Designing a nanobody against a GatB/YqeY domain

A helical surface that mixes small alanine and threonine side chains with charged ones poses an awkward chemical problem: a binder has to cover the nonpolar patches while compensating polar groups for the water they lose. Such a site, on a GatB/YqeY domain-containing protein from Hyphomicrobiales, was the target for a 125-residue nanobody. All structures and binding outcomes here were predictions, with no experimental measurements behind them.

Target sequence: MSLIAQIKTDLLESRKARTDAVRTALLTTLSAEIATVGKTKENRDTTEEEASAVVRKFVKNAGQTLSDLEKAGRDTGAIQHELAILKAYLPAAPTIEELEAAIAEIVAGSDATGGKPGALRGLVMKNLKDRFGDRFDGAAAAPVVGRVLGA

Starting nanobody: QVQLVESGGGSVQAGGSLRLSCAASGNTSSIREMGWFRQGPGKEREGVASIYIIADVTYYTDSVKGRFTISQDNAKNTIYLQMNSLKPEDTAMYFCAGATSAGFSGLSLSGFDYWGRGTQVTVSS

Predicted structure:
Amino acid sequence: MSLIAQIKTDLLESRKARTDAVRTALLTTLSAEIATVGKTKENRDTTEEEASAVVRKFVKNAGQTLSDLEKAGRDTGAIQHELAILKAYLPAAPTIEELEAAIAEIVAGSDATGGKPGALRGLVMKNLKDRFGDRFDGAAAAPVVGRVLGA
Amino acid sequence: QVQLVESGGGSVQAGGSLRLSCAASGNTSSIREMGWFRQGPGKEREGVASIYIIADVTYYTDSVKGRFTISQDNAKNTIYLQMNSLKPEDTAMYFCAGATSAGFSGLSLSGFDYWGRGTQVTVSS
Repeated sequence: MSLIAQIKTDLLESRKARTDAVRTALLTTLSAEIATVGKTKENRDTTEEEASAVVRKFVKNAGQTLSDLEKAGRDTGAIQHELAILKAYLPAAPTIEELEAAIAEIVAGSDATGGKPGALRGLVMKNLKDRFGDRFDGAAAAPVVGRVLGA
Repeated sequence: QVQLVESGGGSVQAGGSLRLSCAASGNTSSIREMGWFRQGPGKEREGVASIYIIADVTYYTDSVKGRFTISQDNAKNTIYLQMNSLKPEDTAMYFCAGATSAGFSGLSLSGFDYWGRGTQVTVSS
């Protein structure tokens, strides 16, 4: 099933139902931004990979917004709902256990002991990205990498 | 580079109206969302209203719903904030903000990349 097709279907359903204004506004914005990518670049249809990248950017921005609202003591109900909607379009992130296992394998395979601390961390992050592909979330992985390597 | 210039601030009595304008110049095609934030005396800056430019989707903080309206004129790269039924608690410096990210900002300060210098709105009892 196409990501773009699913988003369009969900938007139409949300507009028809009129029970979730937050969802309708989010999907309207998401659909418009996805359509703009291909049109702006080469006056063509947006690809599935490009659409996935837009969804990931929305997730990143929504996550930052959530963090800012929490720090300010503001209500987070709407942004949490939006974040959940967005994440459902993406492959499940690796679990902490999966990340830890992969980090251990990468470190064992590298035998790198003479580099700067930042170099090992960068090597691990690059290998995690290669290993997990679309499931990789650098912002989510970085704390786990830091904990495993720094401890 | 994007530059944002606010106008339309001033003093008004409670129950009155004001209309703020924010003109964007520079690389305005990169802007996906614009909005209004405000900072009252001794308070932290807070989101008021925003508009996602290409989808014309608006968002309002609860305290201004029904009283304030954000709108845009894309030909002029300008957004507006029509403020009706003004209250003393609306007294603040009002800032225009612009976001270049494709994501939804949810009236979060960190979601906006460009900021104007602000225009003062004072509502007297």

Residues were numbered sequentially along each chain, not by an antibody scheme. At the start, the binder's Arg32 in CDR1 formed a salt bridge with target Glu33. In CDR2, Tyr52, Ile54, Ala55 and Val57 lay along the target's helical stretch from Ala25 to Glu33. CDR3 reached target Glu33, Thr65, Asp68 and Glu82. Each step introduced a mutation into the running best, initially this design.

Step 1. Under G106L in CDR3, the predicted affinity moved sharply upward. Glycine had made no steady contact, whereas Leu106 packed against target Ile79 and formed a backbone hydrogen bond to Arg74, in a target loop. Binder Ala102 moved from target Glu33 to Phe58 and Asn61, while binder Ser105 and Ser108 lost contacts with target Thr65. Leucine probably supplied nonpolar packing while restraining a flexible loop. The mutation was carried forward.

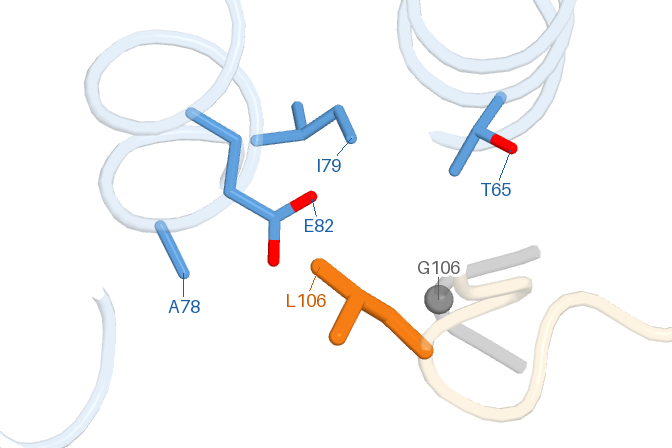
G106L beside target Thr65, Ala78, Ile79 and Glu82, with the old side chain in gray, the new one in orange and target residues in blue. Throughout, dashed lines are the polar contacts of just the one model drawn; a bond that most other predictions lack is treated as absent in the text.

Step 2. With S110N in CDR3, the complex was predicted to be tighter than with the running best. Serine had hydrogen-bonded to target Asp68; asparagine kept that bond and also packed against the aspartate. The longer side chain seemingly improved the fit to an existing polar partner. The running best now carried G106L and S110N.

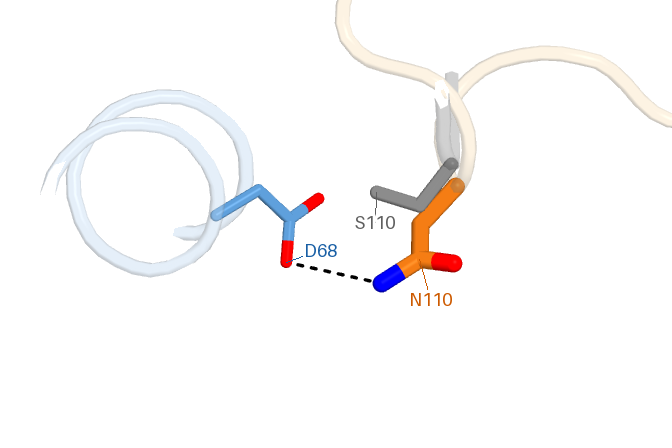
S110N beside target Asp68.

Step 3. The expected effect of A102P in CDR3 was weaker binding. Proline retained alanine's packing against target Phe58 and its backbone hydrogen bond to Asn61, and also touched Glu33. Although further contacts appeared, binder Ala55 left target Thr28 and Thr29, and binder Leu106 lost its backbone bond to target Arg74. The rigid ring may have changed how the loops sat on the target. Alanine was retained.

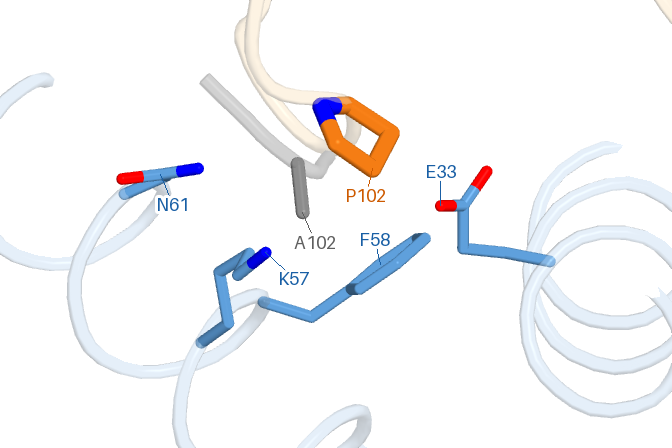
A102P with target Glu33, Lys57, Phe58 and Asn61.

Step 4. Following S108F in CDR3, the modelled complex was much less stable. Serine's hydrogen bond to target Asp68 gave way to packing of the ring against Thr65 and Asp68. Binder Leu106 and Leu107 also lost their backbone bonds to target Arg74. A bulky nonpolar ring was probably a poor neighbour for the carboxylate and disturbed the adjoining loop. The mutation was dropped.

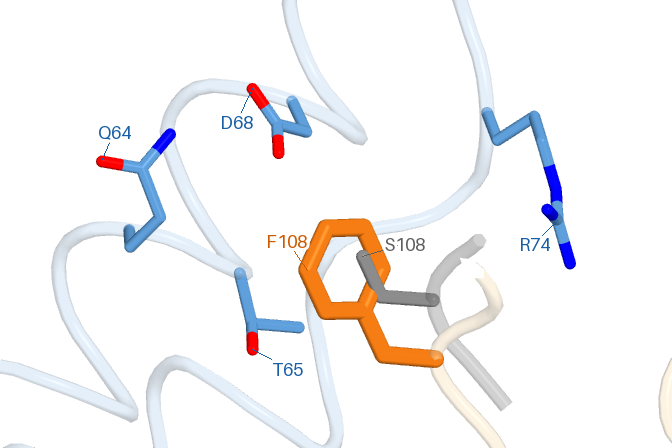
S108F with target Gln64, Thr65, Asp68 and Arg74.

Step 5. For the S101D variant, altered in CDR3, the computed strength of binding shrank. Serine had only grazed target Asn61, while aspartate hydrogen-bonded to it and formed a salt bridge with target Lys57. However, the backbone bonds from binder Leu106 and Leu107 to target Arg74 disappeared again. That loss, perhaps with the cost of stripping water from a carboxylate, apparently outweighed the attractive new charge pair. The running best was unchanged.

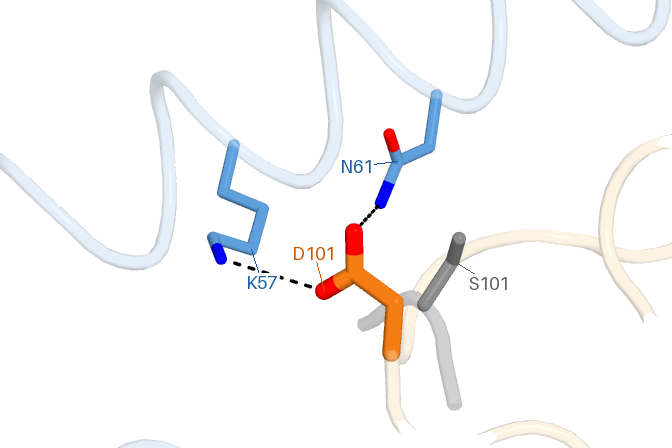
S101D beside target Lys57 and Asn61.

Step 6. The predicted affinity of the V57L variant, altered in CDR2, was far lower than that of the running best. Valine had rested against target Ala25 and Thr28, but leucine touched only Ala25. Binder Ala55 also left Thr28, and Leu106 lost its bond to target Arg74. The longer side chain probably kept CDR2 from lying close to the helix, so even this conservative exchange was costly. Valine stayed.

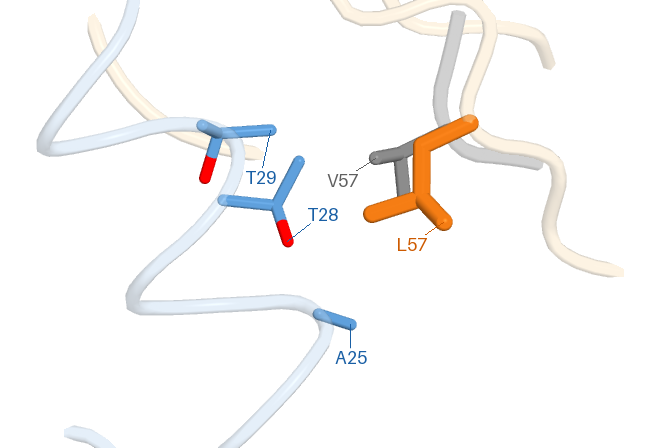
V57L with target Ala25, Thr28 and Thr29.

Step 7. Under A55L in CDR2, the predicted affinity moved steeply downward. Alanine had fitted against target Thr28 and Thr29. The variant could not be placed reliably on the target, so its contacts were unknown, but a space suited to a methyl group plausibly had no room for leucine. The mutation was discarded.

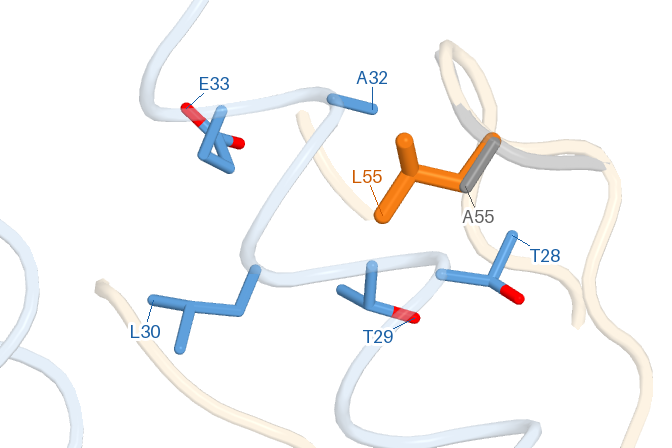
A55L laid onto the earlier design's pose, with target Thr28, Thr29, Leu30, Ala32 and Glu33.

Step 8. With L107Y in CDR3, the complex was expected to be looser than with the running best. Leucine had bonded through its backbone to target Arg74; tyrosine instead packed against Leu69 and Arg74. The binder shifted on the target, gaining some contacts but losing the Leu106 backbone bond to Arg74 and the packing of Ala55 against target Thr28 and Thr29. Accommodating the ring seemingly unsettled both CDR3 and CDR2. Leucine was kept.

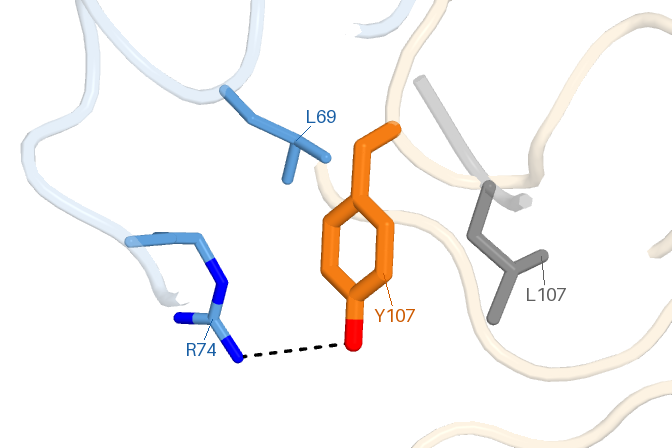
L107Y beside target Leu69 and Arg74.

Step 9. The computed effect of Y52W in CDR2 was much weaker binding. Tyrosine had packed against target Thr29 and Glu33 and hydrogen-bonded to the glutamate. No dependable binding arrangement emerged for tryptophan. Its larger ring system, with a differently placed hydrogen-bond donor, probably could not reproduce that combination. Tyrosine remained.

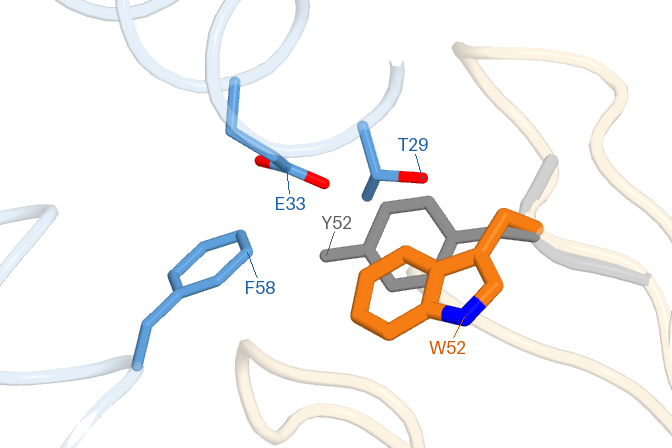
Y52W with target Thr29, Glu33 and Phe58.

Step 10. Following Y52L, the modelled complex was far less stable, and its geometry was uncertain. Leucine offered neither a flat ring to lie against target Thr29 nor a hydroxyl for Glu33. Taken with the tryptophan result, this suggested that the position depended on tyrosine's particular shape and polar tip, although the two contributions were not separated. The mutation was not adopted.

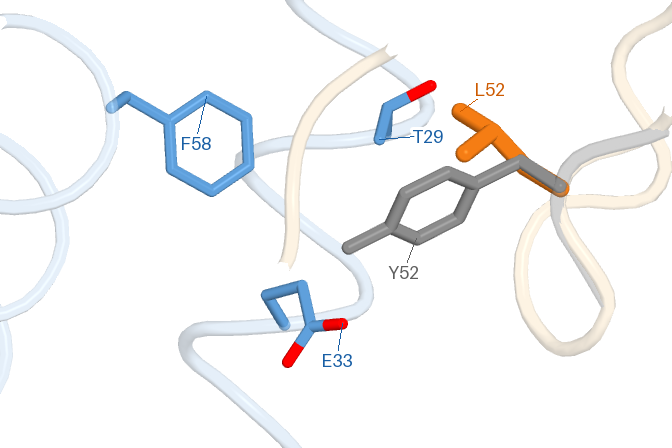
Y52L laid onto the earlier design's pose, with target Thr29, Glu33 and Phe58.

Step 11. For the S108P variant, the predicted strength of binding shrank greatly. Proline removed the hydroxyl that had bonded to target Asp68, and the binder no longer had a well-defined placement. Proline also restricts the backbone and lacks an amide hydrogen, either of which might have distorted this part of CDR3. Serine stayed.

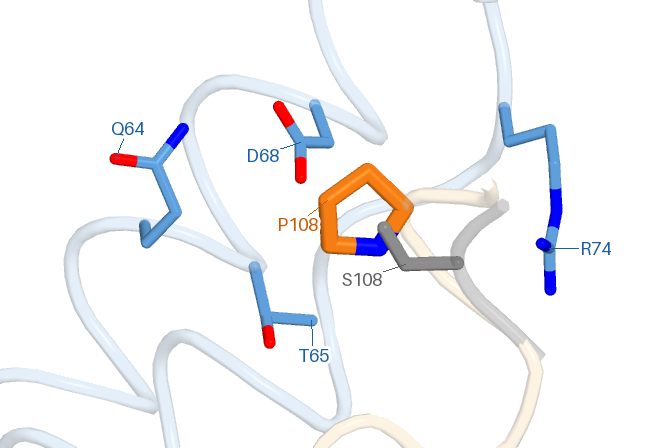
S108P laid onto the earlier design's pose, with target Gln64, Thr65, Asp68 and Arg74.

Step 12. The S108L variant's computed affinity was much lower than that of the running best. Its structure was too uncertain for contacts to be assigned. Like phenylalanine, leucine replaced a small polar partner of target Asp68 with nonpolar bulk, suggesting that the earlier penalty was not peculiar to aromatic rings. It too was dropped.

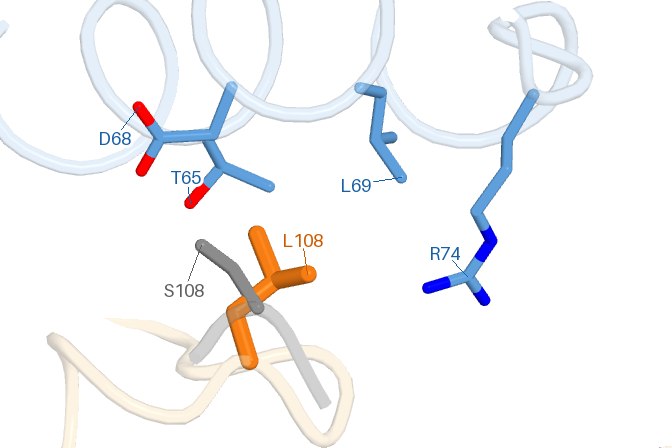
S108L with target Thr65, Asp68, Leu69 and Arg74.

Step 13. Under G103I in CDR3, the expected affinity fell sharply. Glycine had made a backbone hydrogen bond to target Asn61, and no trustworthy arrangement was found with isoleucine. A branched side chain may have blocked that close approach or excluded a backbone conformation open to glycine. The contrast with position 106 suggested that glycines in one loop can have quite different roles. Gly103 was retained.

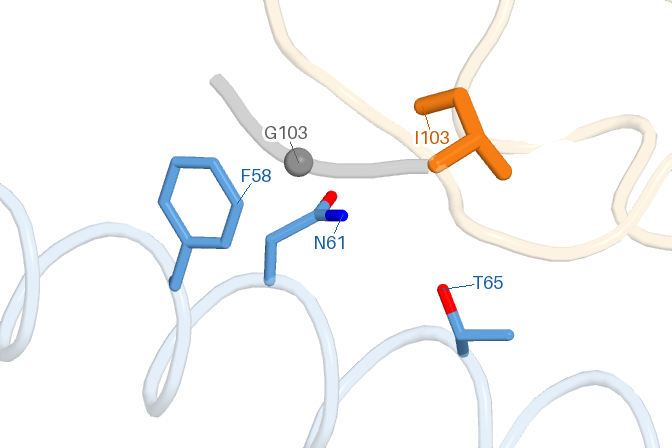
G103I laid onto the earlier design's pose, with target Phe58, Asn61 and Thr65.

Step 14. With S108G, the complex was predicted to be far looser than with the running best, and the binder's position was unresolved. Glycine removed the hydroxyl facing target Asp68 without adding bulk, so crowding alone could not explain all the results here. Serine probably combined small size, polarity and suitable backbone behaviour in a way that no tested replacement matched. It was kept.

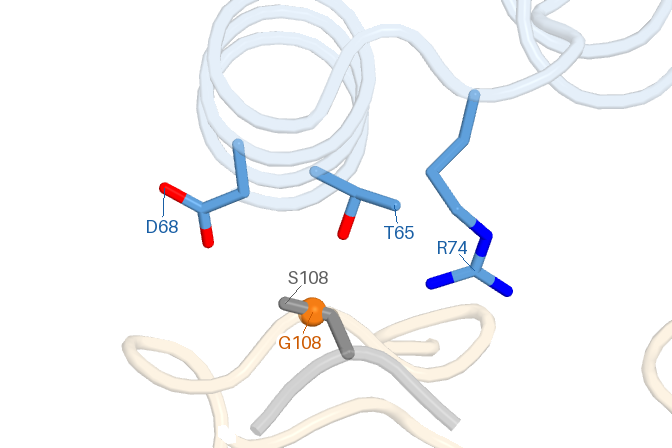
S108G with target Thr65, Asp68 and Arg74.

Step 15. The predicted effect of Y59L in CDR2 was much weaker binding. Tyrosine had only brushed target Arg74, and the variant gave no reliable structure for the complex, so the contacts did not explain this result. The ring may have supported the binder's own loops. The running best was unchanged.

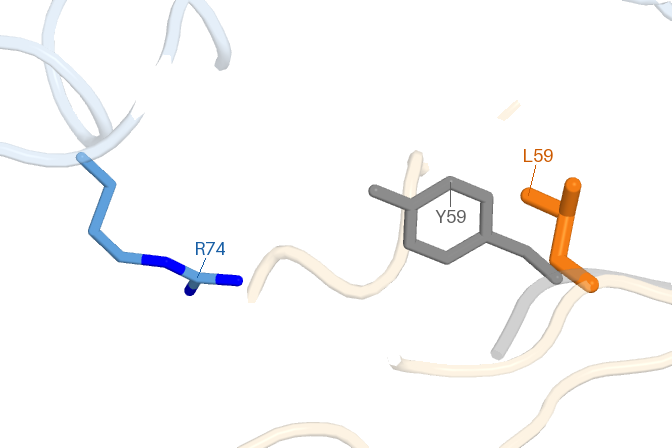
Y59L beside target Arg74.

Step 16. Following S101R in CDR3, the modelled complex was more stable. Where serine had scarcely reached target Asn61, arginine packed against it and hydrogen-bonded to target Gln64 and Thr65. Unlike aspartate at this position, it preserved the backbone bonds to target Arg74, perhaps because its long, flexible side chain found partners without displacing the loop. Binder Ser108 lost its hydrogen bond to target Asp68, which suggested that this bond was not the whole reason serine had been favored there. The mutation was carried forward.

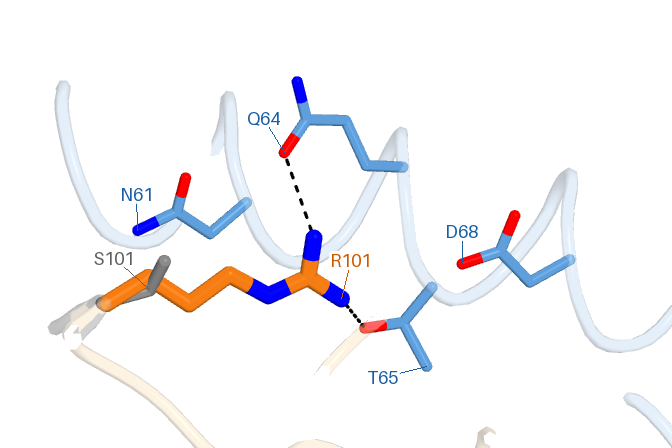
S101R with target Asn61, Gln64, Thr65 and Asp68.

The best design overall combined S101R, G106L and S110N. It was predicted to bind far more strongly than the starting nanobody, and its interface was modelled with confidence.

Final nanobody: QVQLVESGGGSVQAGGSLRLSCAASGNTSSIREMGWFRQGPGKEREGVASIYIIADVTYYTDSVKGRFTISQDNAKNTIYLQMNSLKPEDTAMYFCAGATRAGFSLLSLNGFDYWGRGTQVTVSS

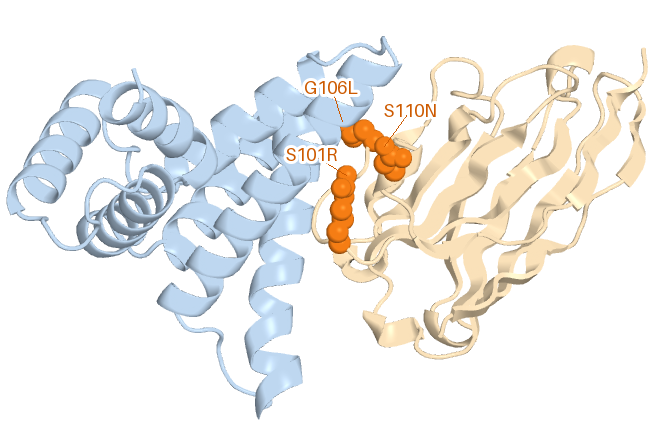
The whole final complex, with the target in pale blue, the binder in pale orange and the side chains changed by S101R, G106L and S110N as orange spheres.

Against this target, the predictions favored a binder that held two regions at once. Along the target's Ala25 to Glu33 stretch, the binder used positively charged Arg32 and the ring and hydroxyl of Tyr52 to engage Glu33, with Ile54 and the compact Ala55 and Val57 lying close against the helix. In CDR3, the predictions favored small residues at 102 and 103 near target Asn61, a long hydrogen-bond donor at 101 for target Gln64 and Thr65, and asparagine at 110 for target Asp68. They also favored nonpolar Leu106 against target Leu69 and Ile79, with its backbone and that of Leu107 bonded to target Arg74.

The predictions argued against extra bulk at binder positions 55, 57, 103 and 107, proline at 102, aspartate at 101, and every tested replacement of Tyr52, Tyr59 or Ser108. Every variant with weaker predicted binding and an interpretable structure had lost the bond from binder Leu106 to target Arg74. That association did not establish a cause, but it favored adding contacts only where the existing fit of CDR2 and CDR3 could be preserved.